Biochemist: The target is the flagellar protein FliJ from Listeria: MDLIDELNGKILQNRYQLEEMETKERAFLRSEQEVYMLLQDKDNLYYEMQETFSSGSHSPTLQNQQLELQRIQNQLMEEMDTEKYRIRKERIQLEKQEDDLLLERKLAWEKVENK

The starting binder is an antibody Fv: VH: QVQLVQSGAEVKKPGSSVKVSCKASGGTYSSYDISWVRQAPGQGLEYLGEVSLRSGVTNYNKKFKGRVTITADKSTSTAYMELSSLRSEDTAVYYCARGSYDDNDNTITLAYWGQGTMVTVSS VL: DVVMTQSPLSLPVTLGQPASISCRSSQSLVTSNGNTYLNWFQQRPGQSPRRLIYKVSNRDSGVPDRFSGSGSGTDFTLKISRVEAEDVGVYYCMQSKQEPPTFGQGTKLEIK

Modelled complex:
């Protein structure tokens, strides 16, 4: 009984941690979507600026700015993908820990039932 | 033993949508994540996205920008993949796949695969 | 996205002979924890893919020991020590270090 009570406490704590991680993952994915929307707005703005200044001296400068922004965008996207992967790995670790604890509790109950 | 059983083949017209199901069973130490991968005839493999059968959290390949919707029904252990605005190049076999916790870092590596669902898009 | 490049794309092999398939990634598949996320899959004619090897060299349960994987960083190799008739099919490498997971083009192994 004391062992089963201890395992129930560990299962509950692991479940709280898992729910917290799932909330973090949802929030990250929402932020990622917001970044994609901002990048789409950036592309639209550069398209409008090129339409407005297509014959002027500003067009090569706008193209250079766009190239630099694209480089920064690529770096940002890679870093976001890395963080998304790290969050997912931590969630999966907590899911595995829950399965381990549930199995341990099942085995503990079987010992009690057999005695 | 892990099993992934998918819904049957479908024939669709361009511009319509298709929804493929994947029922998961078995495997205590299997990931809750169900991934979707497609293969056009005579072509290679392309990842579409995934969903957790536990939390419903989804992740998508950016190439499918708003055309793919992946959902889960926890009560039936079933994942769904819906692809909208179908084109002829979407003709493919669609697979669901599930990871294993066998490695020490819990990386999902698509250990178990469904039987595949042929989706044909023709006018 | 990480580009995975396989060679050869077609591999005719005499039964009982060894086979070797190369896979190269456009960036290192090693993470800060020292793991390398390179996987190998087999797809027999008319069947679903089957994972053979994960994290470079770990064989899945039920995979014959004539299959072995090796490599590091960006260069990886799948070897079959003695090709059997059942080994006919297409072999894919896949990286799972960075999203989205990406696959090589495939190597079609056939008995000549």
């Amino acid at each position: 009984m004391d062992l089963i009570d201890e395992l129930n406490g560990k299962i509950l704590q692991n479940r709280y941690q898992l729910e917290e991680m799932e909330t973090k993952e949802r929030a990250f994915l929402r932020s990622e979507q917001e970044v994609y929307m901002l990048l789409q707005d950036k592309d639209n703005l550069y398209y409008e600026m090129q339409e407005t200044f297509s014959s002027g001296s500003h067009s090569p400068t706008l193209q250079n700015q766009q190239l630099e922004l694209q480089r920064i965008q690529n770096q940002l996207m890679e870093e976001m993908d890395t963080e998304k992967y790290r969050i997912r790995k931590e969630r999966i670790q907590l899911e595995k820990q829950e399965d381990d604890l549930l199995l341990e509790r099942k085995l503990a109950w079987e010992k009690v039932e057999n005695k | 033993q892990v099993q992934l059983v998918q819904s049957g083949a479908e024939v669709k017209k361009p511009g319509s949508s298709v929804k493929v199901s994947c029922k998961a069973s078995g495997g205590t130490y299997s990931s809750y994540d169900i991934s979707w991968v497609r293969q056009a005839p005579g072509q290679g493999l392309e990842y579409l996205g995934e969903v957790s059968l536990r939390s419903g959290v989804t992740n998508y390949n950016k190439k499918f920008k708003g055309r793919v919707t992946i959902t889960a029904d926890k009560s039936t252990s079933t994942a769904y993949m819906e692809l909208s605005s179908l084109r002829s190049e979407d003709t493919a076999v669609y697979y669901c796949a599930r990871g294993s916790y066998d490695d020490n870092d819990n990386t999902i590596t698509l250990a178990y695969w469904g039987q595949g669902t042929m989706v044909t898009v023709s006018s | 996205d990480v580009v995975m490049t396989q060679s050869p794309l077609s591999l005719p092999v005499t039964l009982g002979q060894p086979a070797s398939i190369s896979c190269r990634s456009s960036q290192s598949l090693v993470t800060s924890n020292g793991n390398t996320y390179l996987n190998w899959f087999q797809q027999r004619p008319g069947q679903s893919p089957r994972r053979l090897i994960y994290k470079v060299s770990n064989r899945d349960s039920g995979v014959p020991d004539r299959f072995s994987g090796s490599g590091s960083g960006t260069d990886f190799t799948l070897k079959i020590s003695r090709v059997e008739a059942e080994d006919v099919g297409v072999y894919y490498c896949m990286q799972s270090k960075q999203e989205p997971p990406t696959f090589g083009q495939g190597t079609k192994l056939e008995i000549k």

How does it sit?

Structural biologist: It lies across FliJ's helices. H: and L: mark the binder's heavy and light chains, each numbered sequentially; unprefixed residues are the target's. H:Asp33, H:Glu50 and L:Glu99 form salt bridges with a basic patch comprising Lys84, Arg88 and Arg91. H:Arg54 pairs with acidic Glu22 and Glu98, while CDR-H3 covers Tyr85 and Ile92. All structures and outcomes here are computed rather than measured.

Biochemist: Does H:Asp33Tyr weaken or strengthen the association?

Structural biologist: It weakens it, in the prediction. This CDR-H1 aspartate forms salt bridges with Arg88 and Arg91, whereas the tyrosine variant cannot be placed reliably. The ring may be too bulky here. The starting design remains the current lead.

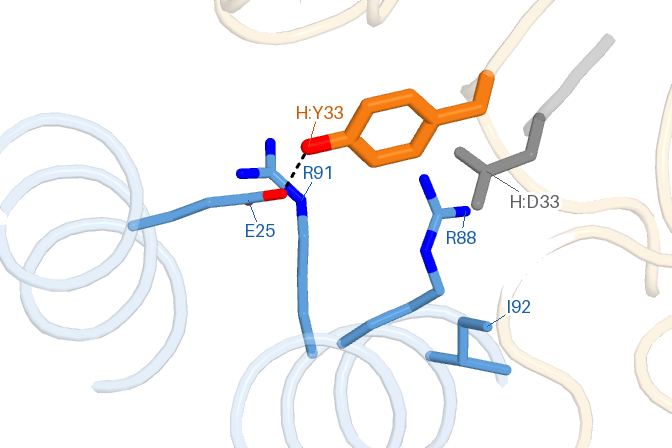
H:Asp33Tyr, with the old side chain gray, the new one orange, and target Glu25, Arg88, Arg91 and Ile92 blue. The close-ups each come from a single predicted structure, whose polar contacts are dashed; the text goes by what most predictions agree on, which may be fewer bonds.

Biochemist: Does H:Tyr101Ser with H:Asn106Asp give FliJ a stronger partner?

Structural biologist: No, a predicted equivalent, so neither CDR-H3 change is kept. Serine retains tyrosine's contact with Lys96 but loses Ile92 and the hydrogen bond to Glu95. Aspartate gives up asparagine's contact with Ile92 and only grazes Lys89. New packing between L:Glu99 and Tyr85 may partly compensate.

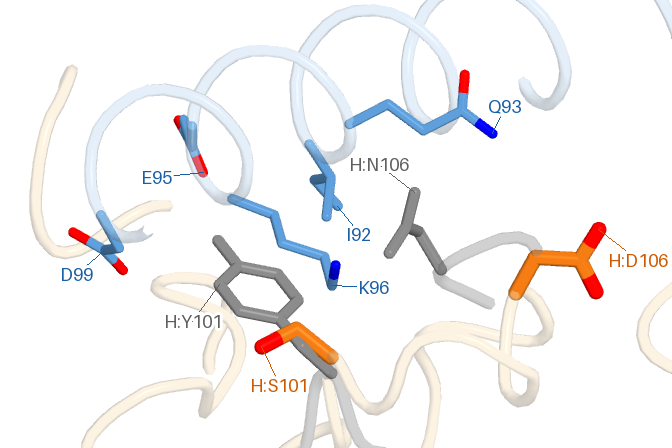
H:Tyr101Ser and H:Asn106Asp, with target Ile92, Glu95 and Lys96.

Biochemist: Is H:Val57Ile a help, a hindrance, or neither?

Structural biologist: A help to predicted binding, and it becomes the current lead. In CDR-H2, valine rests against Glu25 and Arg26. Isoleucine, one carbon larger, also reaches Glu22, plausibly covering more of these charged residues' nonpolar stems. Meanwhile, H:Tyr29 leaves Lys96 and Asp100 and meets Leu103.

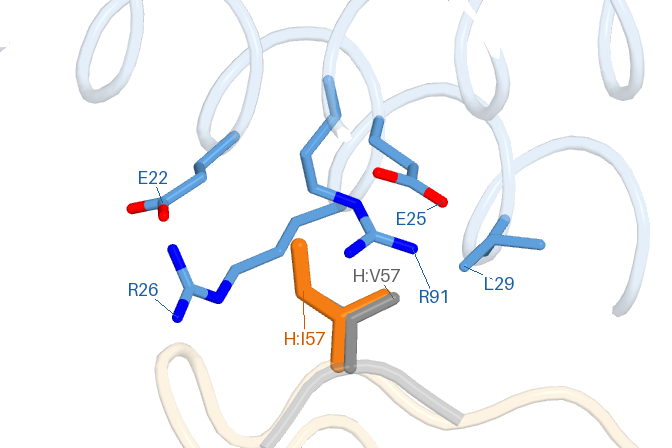
H:Val57Ile, with target Glu22, Glu25 and Arg26.

Biochemist: H:Ser52Tyr would impair recognition. True?

Structural biologist: True, predicted recognition suffers greatly, and the change is dropped. This CDR-H2 serine only brushes Arg91 and Glu95. With tyrosine, no dependable arrangement emerges, perhaps because there is no room for a ring.

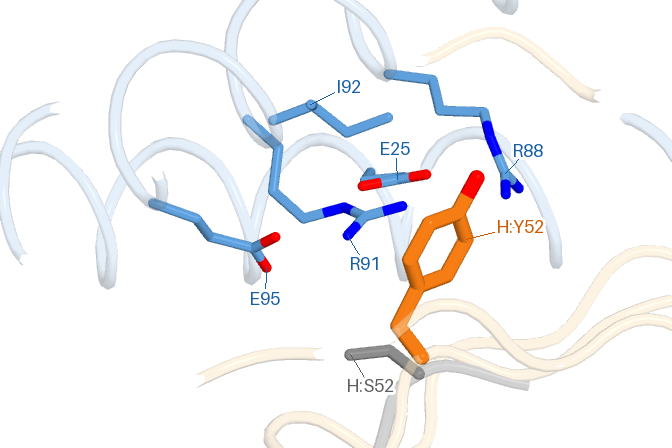
H:Ser52Tyr laid onto the earlier design's pose, with target Arg88, Arg91 and Glu95.

Biochemist: How does binding shift, if at all, with H:Ser55Asp plus H:Asn104Phe?

Structural biologist: Sharply downward, as modelled, so the current lead stands. The serine lies against Glu22 and has a backbone hydrogen bond with Arg26; the CDR-H3 asparagine skims Lys96. The variant's placement is uncertain. Glu22 might repel the aspartate, but this step cannot separate the two changes.

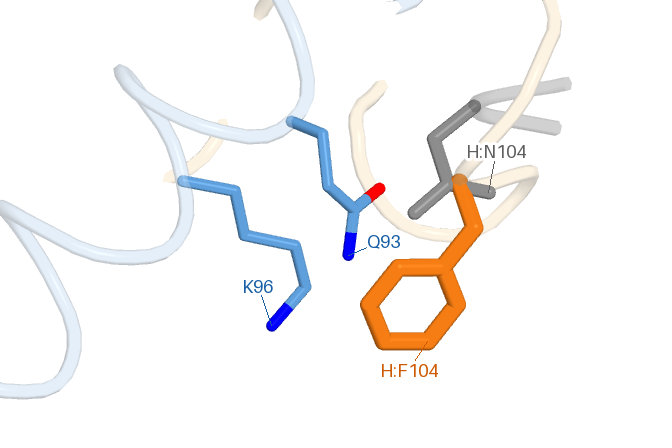
H:Asn104Phe, with target Gln93 and Lys96.

Biochemist: Does H:Asp33Asn with L:Tyr37Glu weaken or strengthen the association?

Structural biologist: Neither, by prediction, and the pair is set aside. Asparagine replaces the arginine salt bridges with a hydrogen bond to Arg91. In CDR-L1, glutamate trades tyrosine's faint contact with Tyr85 for a salt bridge to Lys89, possibly offsetting that loss.

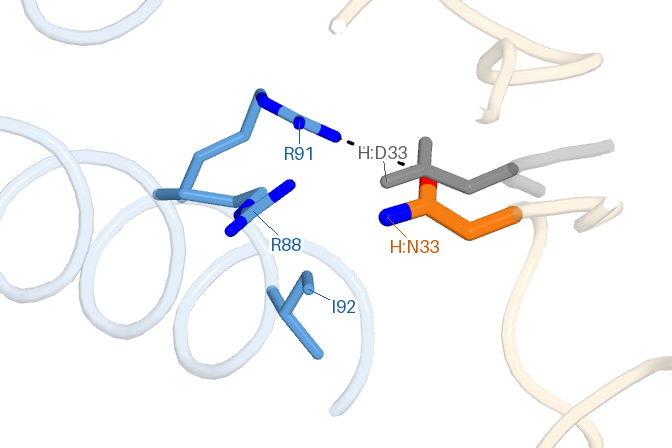
H:Asp33Asn, with target Arg88, Arg91 and Ile92.

Biochemist: Does H:Arg54Leu make a stronger partner than the current lead?

Structural biologist: No, a far weaker one is predicted, so arginine stays. From CDR-H2 it touches Leu18 and Glu95 and pairs with Glu22 and Glu98, despite nearby Arg15. The leucine variant has no trustworthy placement; a purely nonpolar side chain probably suits this acidic patch poorly.

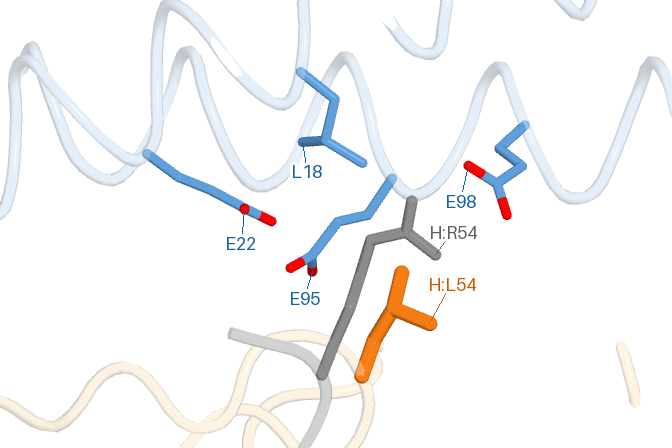
H:Arg54Leu, with target Leu18, Glu22, Glu95 and Glu98.

Biochemist: What is your verdict on H:Tyr32His with H:Arg54His?

Structural biologist: Neither help nor hindrance to computed binding, so neither is adopted. In CDR-H1, H:His32 preserves tyrosine's Glu95 contact and Asp99 hydrogen bond, adding packing against Asp99. H:His54 keeps Leu18 but loses Glu95 and the salt bridges, along with the like-charge approach to Arg15. Those bridges seem dispensable in this pairing.

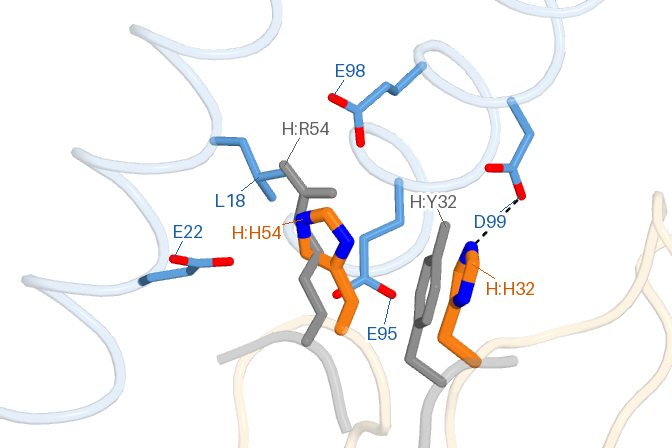
H:Arg54His and H:Tyr32His, with target Leu18, Glu95, Glu98 and Asp99.

Biochemist: H:Tyr32Arg would impair recognition. True?

Structural biologist: True, severely so in the prediction, and tyrosine stays. Arginine looks complementary to Glu95 and Asp99, yet the variant finds no convincing fit. Since histidine preserves tyrosine's contacts, a hydrogen-bonding ring may matter more than positive charge.

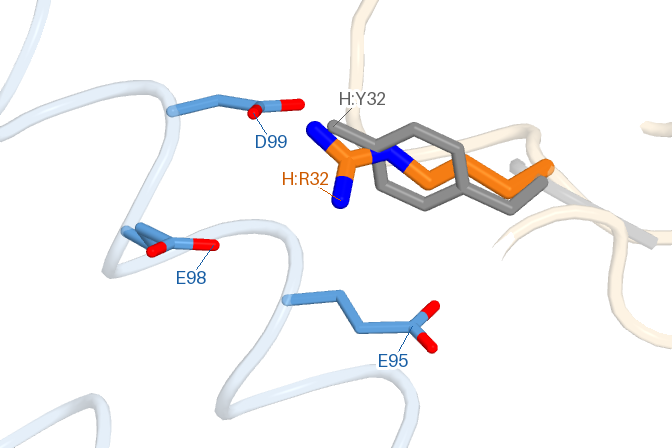
H:Tyr32Arg laid onto the earlier design's pose, with target Glu95, Glu98 and Asp99.

Biochemist: How does binding shift, if at all, with H:Asp33Gln?

Structural biologist: Predicted binding falls steeply, and the change is discarded. Glutamine exchanges the Arg88 and Arg91 salt bridges for contact with Ile92 and a hydrogen bond to Glu95. H:Asn59 also loses its hydrogen bond to Lys84.

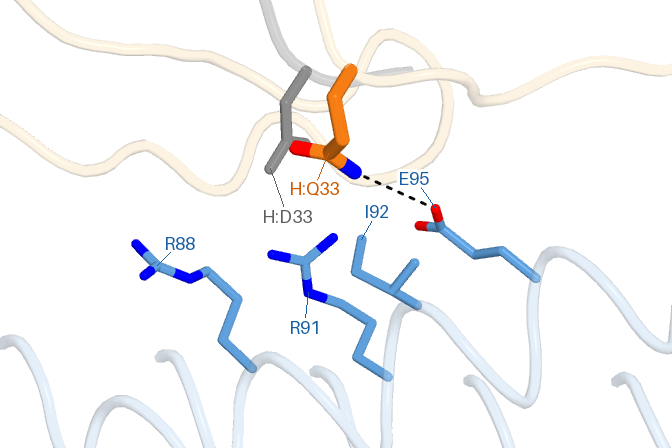
H:Asp33Gln, with target Arg88, Arg91, Ile92 and Glu95.

Biochemist: Does H:Asp33Ile weaken or strengthen the association?

Structural biologist: Neither, as computed, so aspartate remains. Isoleucine also loses those salt bridges and the H:Asn59 hydrogen bond, and also touches Ile92. A hydrophobic side chain may suit that neighbour better, but the contacts do not really explain the gap from glutamine.

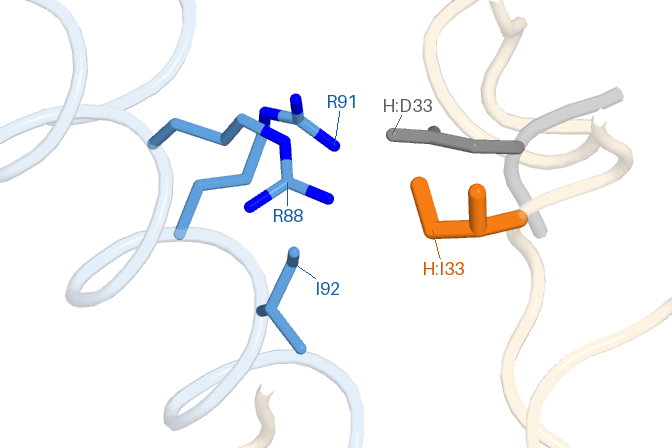
H:Asp33Ile, with target Arg88, Arg91 and Ile92.

Biochemist: Does H:Tyr29Phe with H:Thr107Glu give FliJ a stronger partner?

Structural biologist: Yes, a far stronger one by prediction, and it becomes the current lead. In CDR-H1, tyrosine touches Asp99 and Leu103, while phenylalanine makes no lasting contact. In CDR-H3, threonine meets Tyr85, Arg88, Lys89 and Ile92; glutamate keeps only Ile92. Elsewhere, H:Asn104 gains a backbone hydrogen bond with Gln93, and H:Asp105 settles against Lys96. Negative charge may suit this basic stretch, or the interface may resettle favorably, but the local contacts do not explain the gain, and neither change earns credit alone.

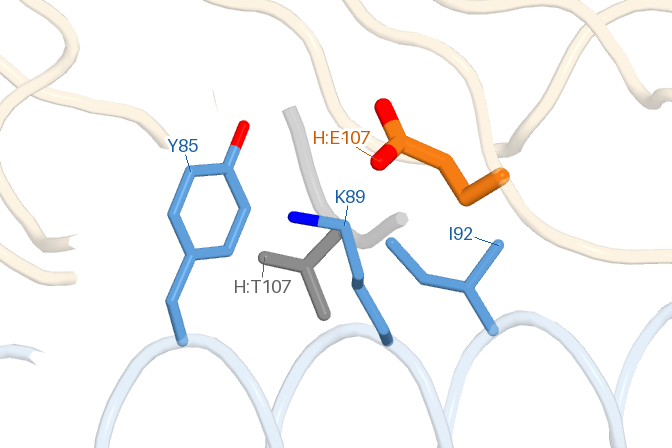
H:Thr107Glu, with the old binder laid onto the new pose, beside target Tyr85, Lys89 and Ile92.

Biochemist: Is H:Tyr101Gly with L:Glu99Asp a help, a hindrance, or neither?

Structural biologist: A large predicted hindrance, so both are dropped. Glycine loses the ring's packing against Ile92 and scarcely reaches Lys96. In CDR-L3, the shorter aspartate pairs with Lys84 instead of Arg88, loses a backbone hydrogen bond with Asp81, and puts its charge near Glu32 and Asp81. Lost packing and repulsion could both contribute.

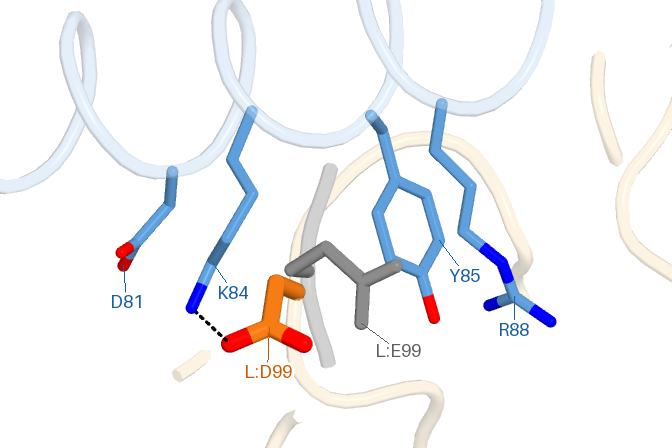
L:Glu99Asp, with target Asp81, Lys84, Tyr85 and Arg88.

Biochemist: H:Arg54Tyr with L:Glu99Gly would impair recognition. True?

Structural biologist: True, modelled recognition is much poorer, and the current lead holds. Tyrosine keeps the Glu95 contact but replaces arginine's salt bridges, now to Glu98 and Asp99, with a hydrogen bond to Glu98. Glycine forfeits the Arg88 salt bridge and close packing against Lys84 and Tyr85. Either loss could be responsible.

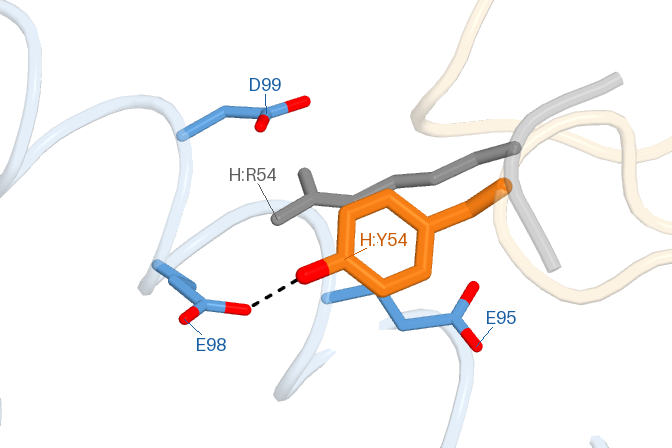
H:Arg54Tyr, with the old binder laid onto the new pose, beside target Glu95, Glu98 and Asp99.

Biochemist: How does binding shift, if at all, with H:Tyr101Phe plus L:Tyr37Val?

Structural biologist: Downward, in the prediction, so neither is kept. Phenylalanine retains Ile92 and Lys96 and adds Glu95, but valine hardly reaches Lys89, where L:Tyr37 rests. H:Asn104 also loses its bond with Gln93. The smaller light-chain residue may be the cost, though this step does not isolate it.

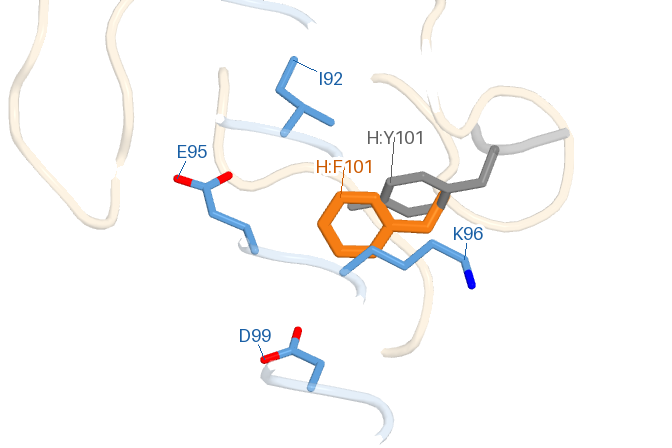
H:Tyr101Phe, with target Ile92, Glu95 and Lys96.

Biochemist: Which design is best overall?

Structural biologist: The one carrying H:Tyr29Phe, H:Val57Ile and H:Thr107Glu, with a confidently modelled interface and far better predicted binding than the start: VH: QVQLVQSGAEVKKPGSSVKVSCKASGGTFSSYDISWVRQAPGQGLEYLGEVSLRSGITNYNKKFKGRVTITADKSTSTAYMELSSLRSEDTAVYYCARGSYDDNDNEITLAYWGQGTMVTVSS VL: DVVMTQSPLSLPVTLGQPASISCRSSQSLVTSNGNTYLNWFQQRPGQSPRRLIYKVSNRDSGVPDRFSGSGSGTDFTLKISRVEAEDVGVYYCMQSKQEPPTFGQGTKLEIK

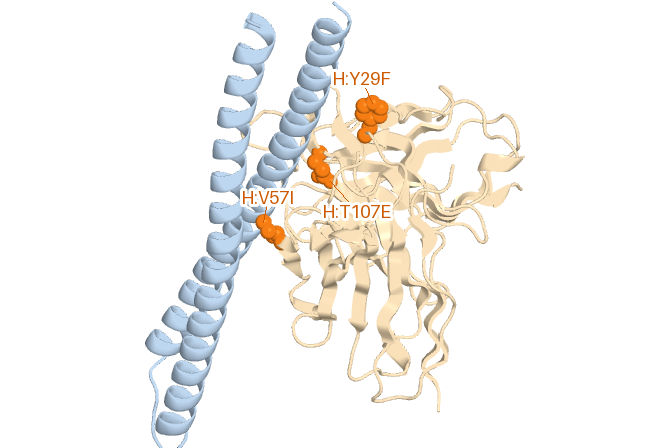
The whole final complex, with the target pale blue, the binder pale orange, and side chains that differ from the start as orange spheres.

Biochemist: What does this target want from a binder?

Structural biologist: The predictions favor matched charges alongside close packing. Acidic H:Asp33, H:Glu50 and L:Glu99 meet Arg88, while H:Arg54 meets Glu98 and Asp99. Aromatic H:Tyr32 lies against Glu95 and Asp99, H:Tyr101 against Ile92 and Lys96, and L:Tyr37 against Lys89, with CDR-L3 adding hydrogen bonds to Glu78 and Thr82. Isoleucine is preferred to valine at H:57, and H:Phe29 with H:Glu107 is favored as a pair.

Not every contact is essential: H:33 accepts isoleucine, and in paired changes H:54 accepts histidine and H:101 serine. The predictions disfavor tyrosine at H:33 or H:52, glutamine at H:33, arginine at H:32 and leucine at H:54. They also argue against shortening L:Glu99 or placing an acid at H:55, although that evidence comes only from paired changes.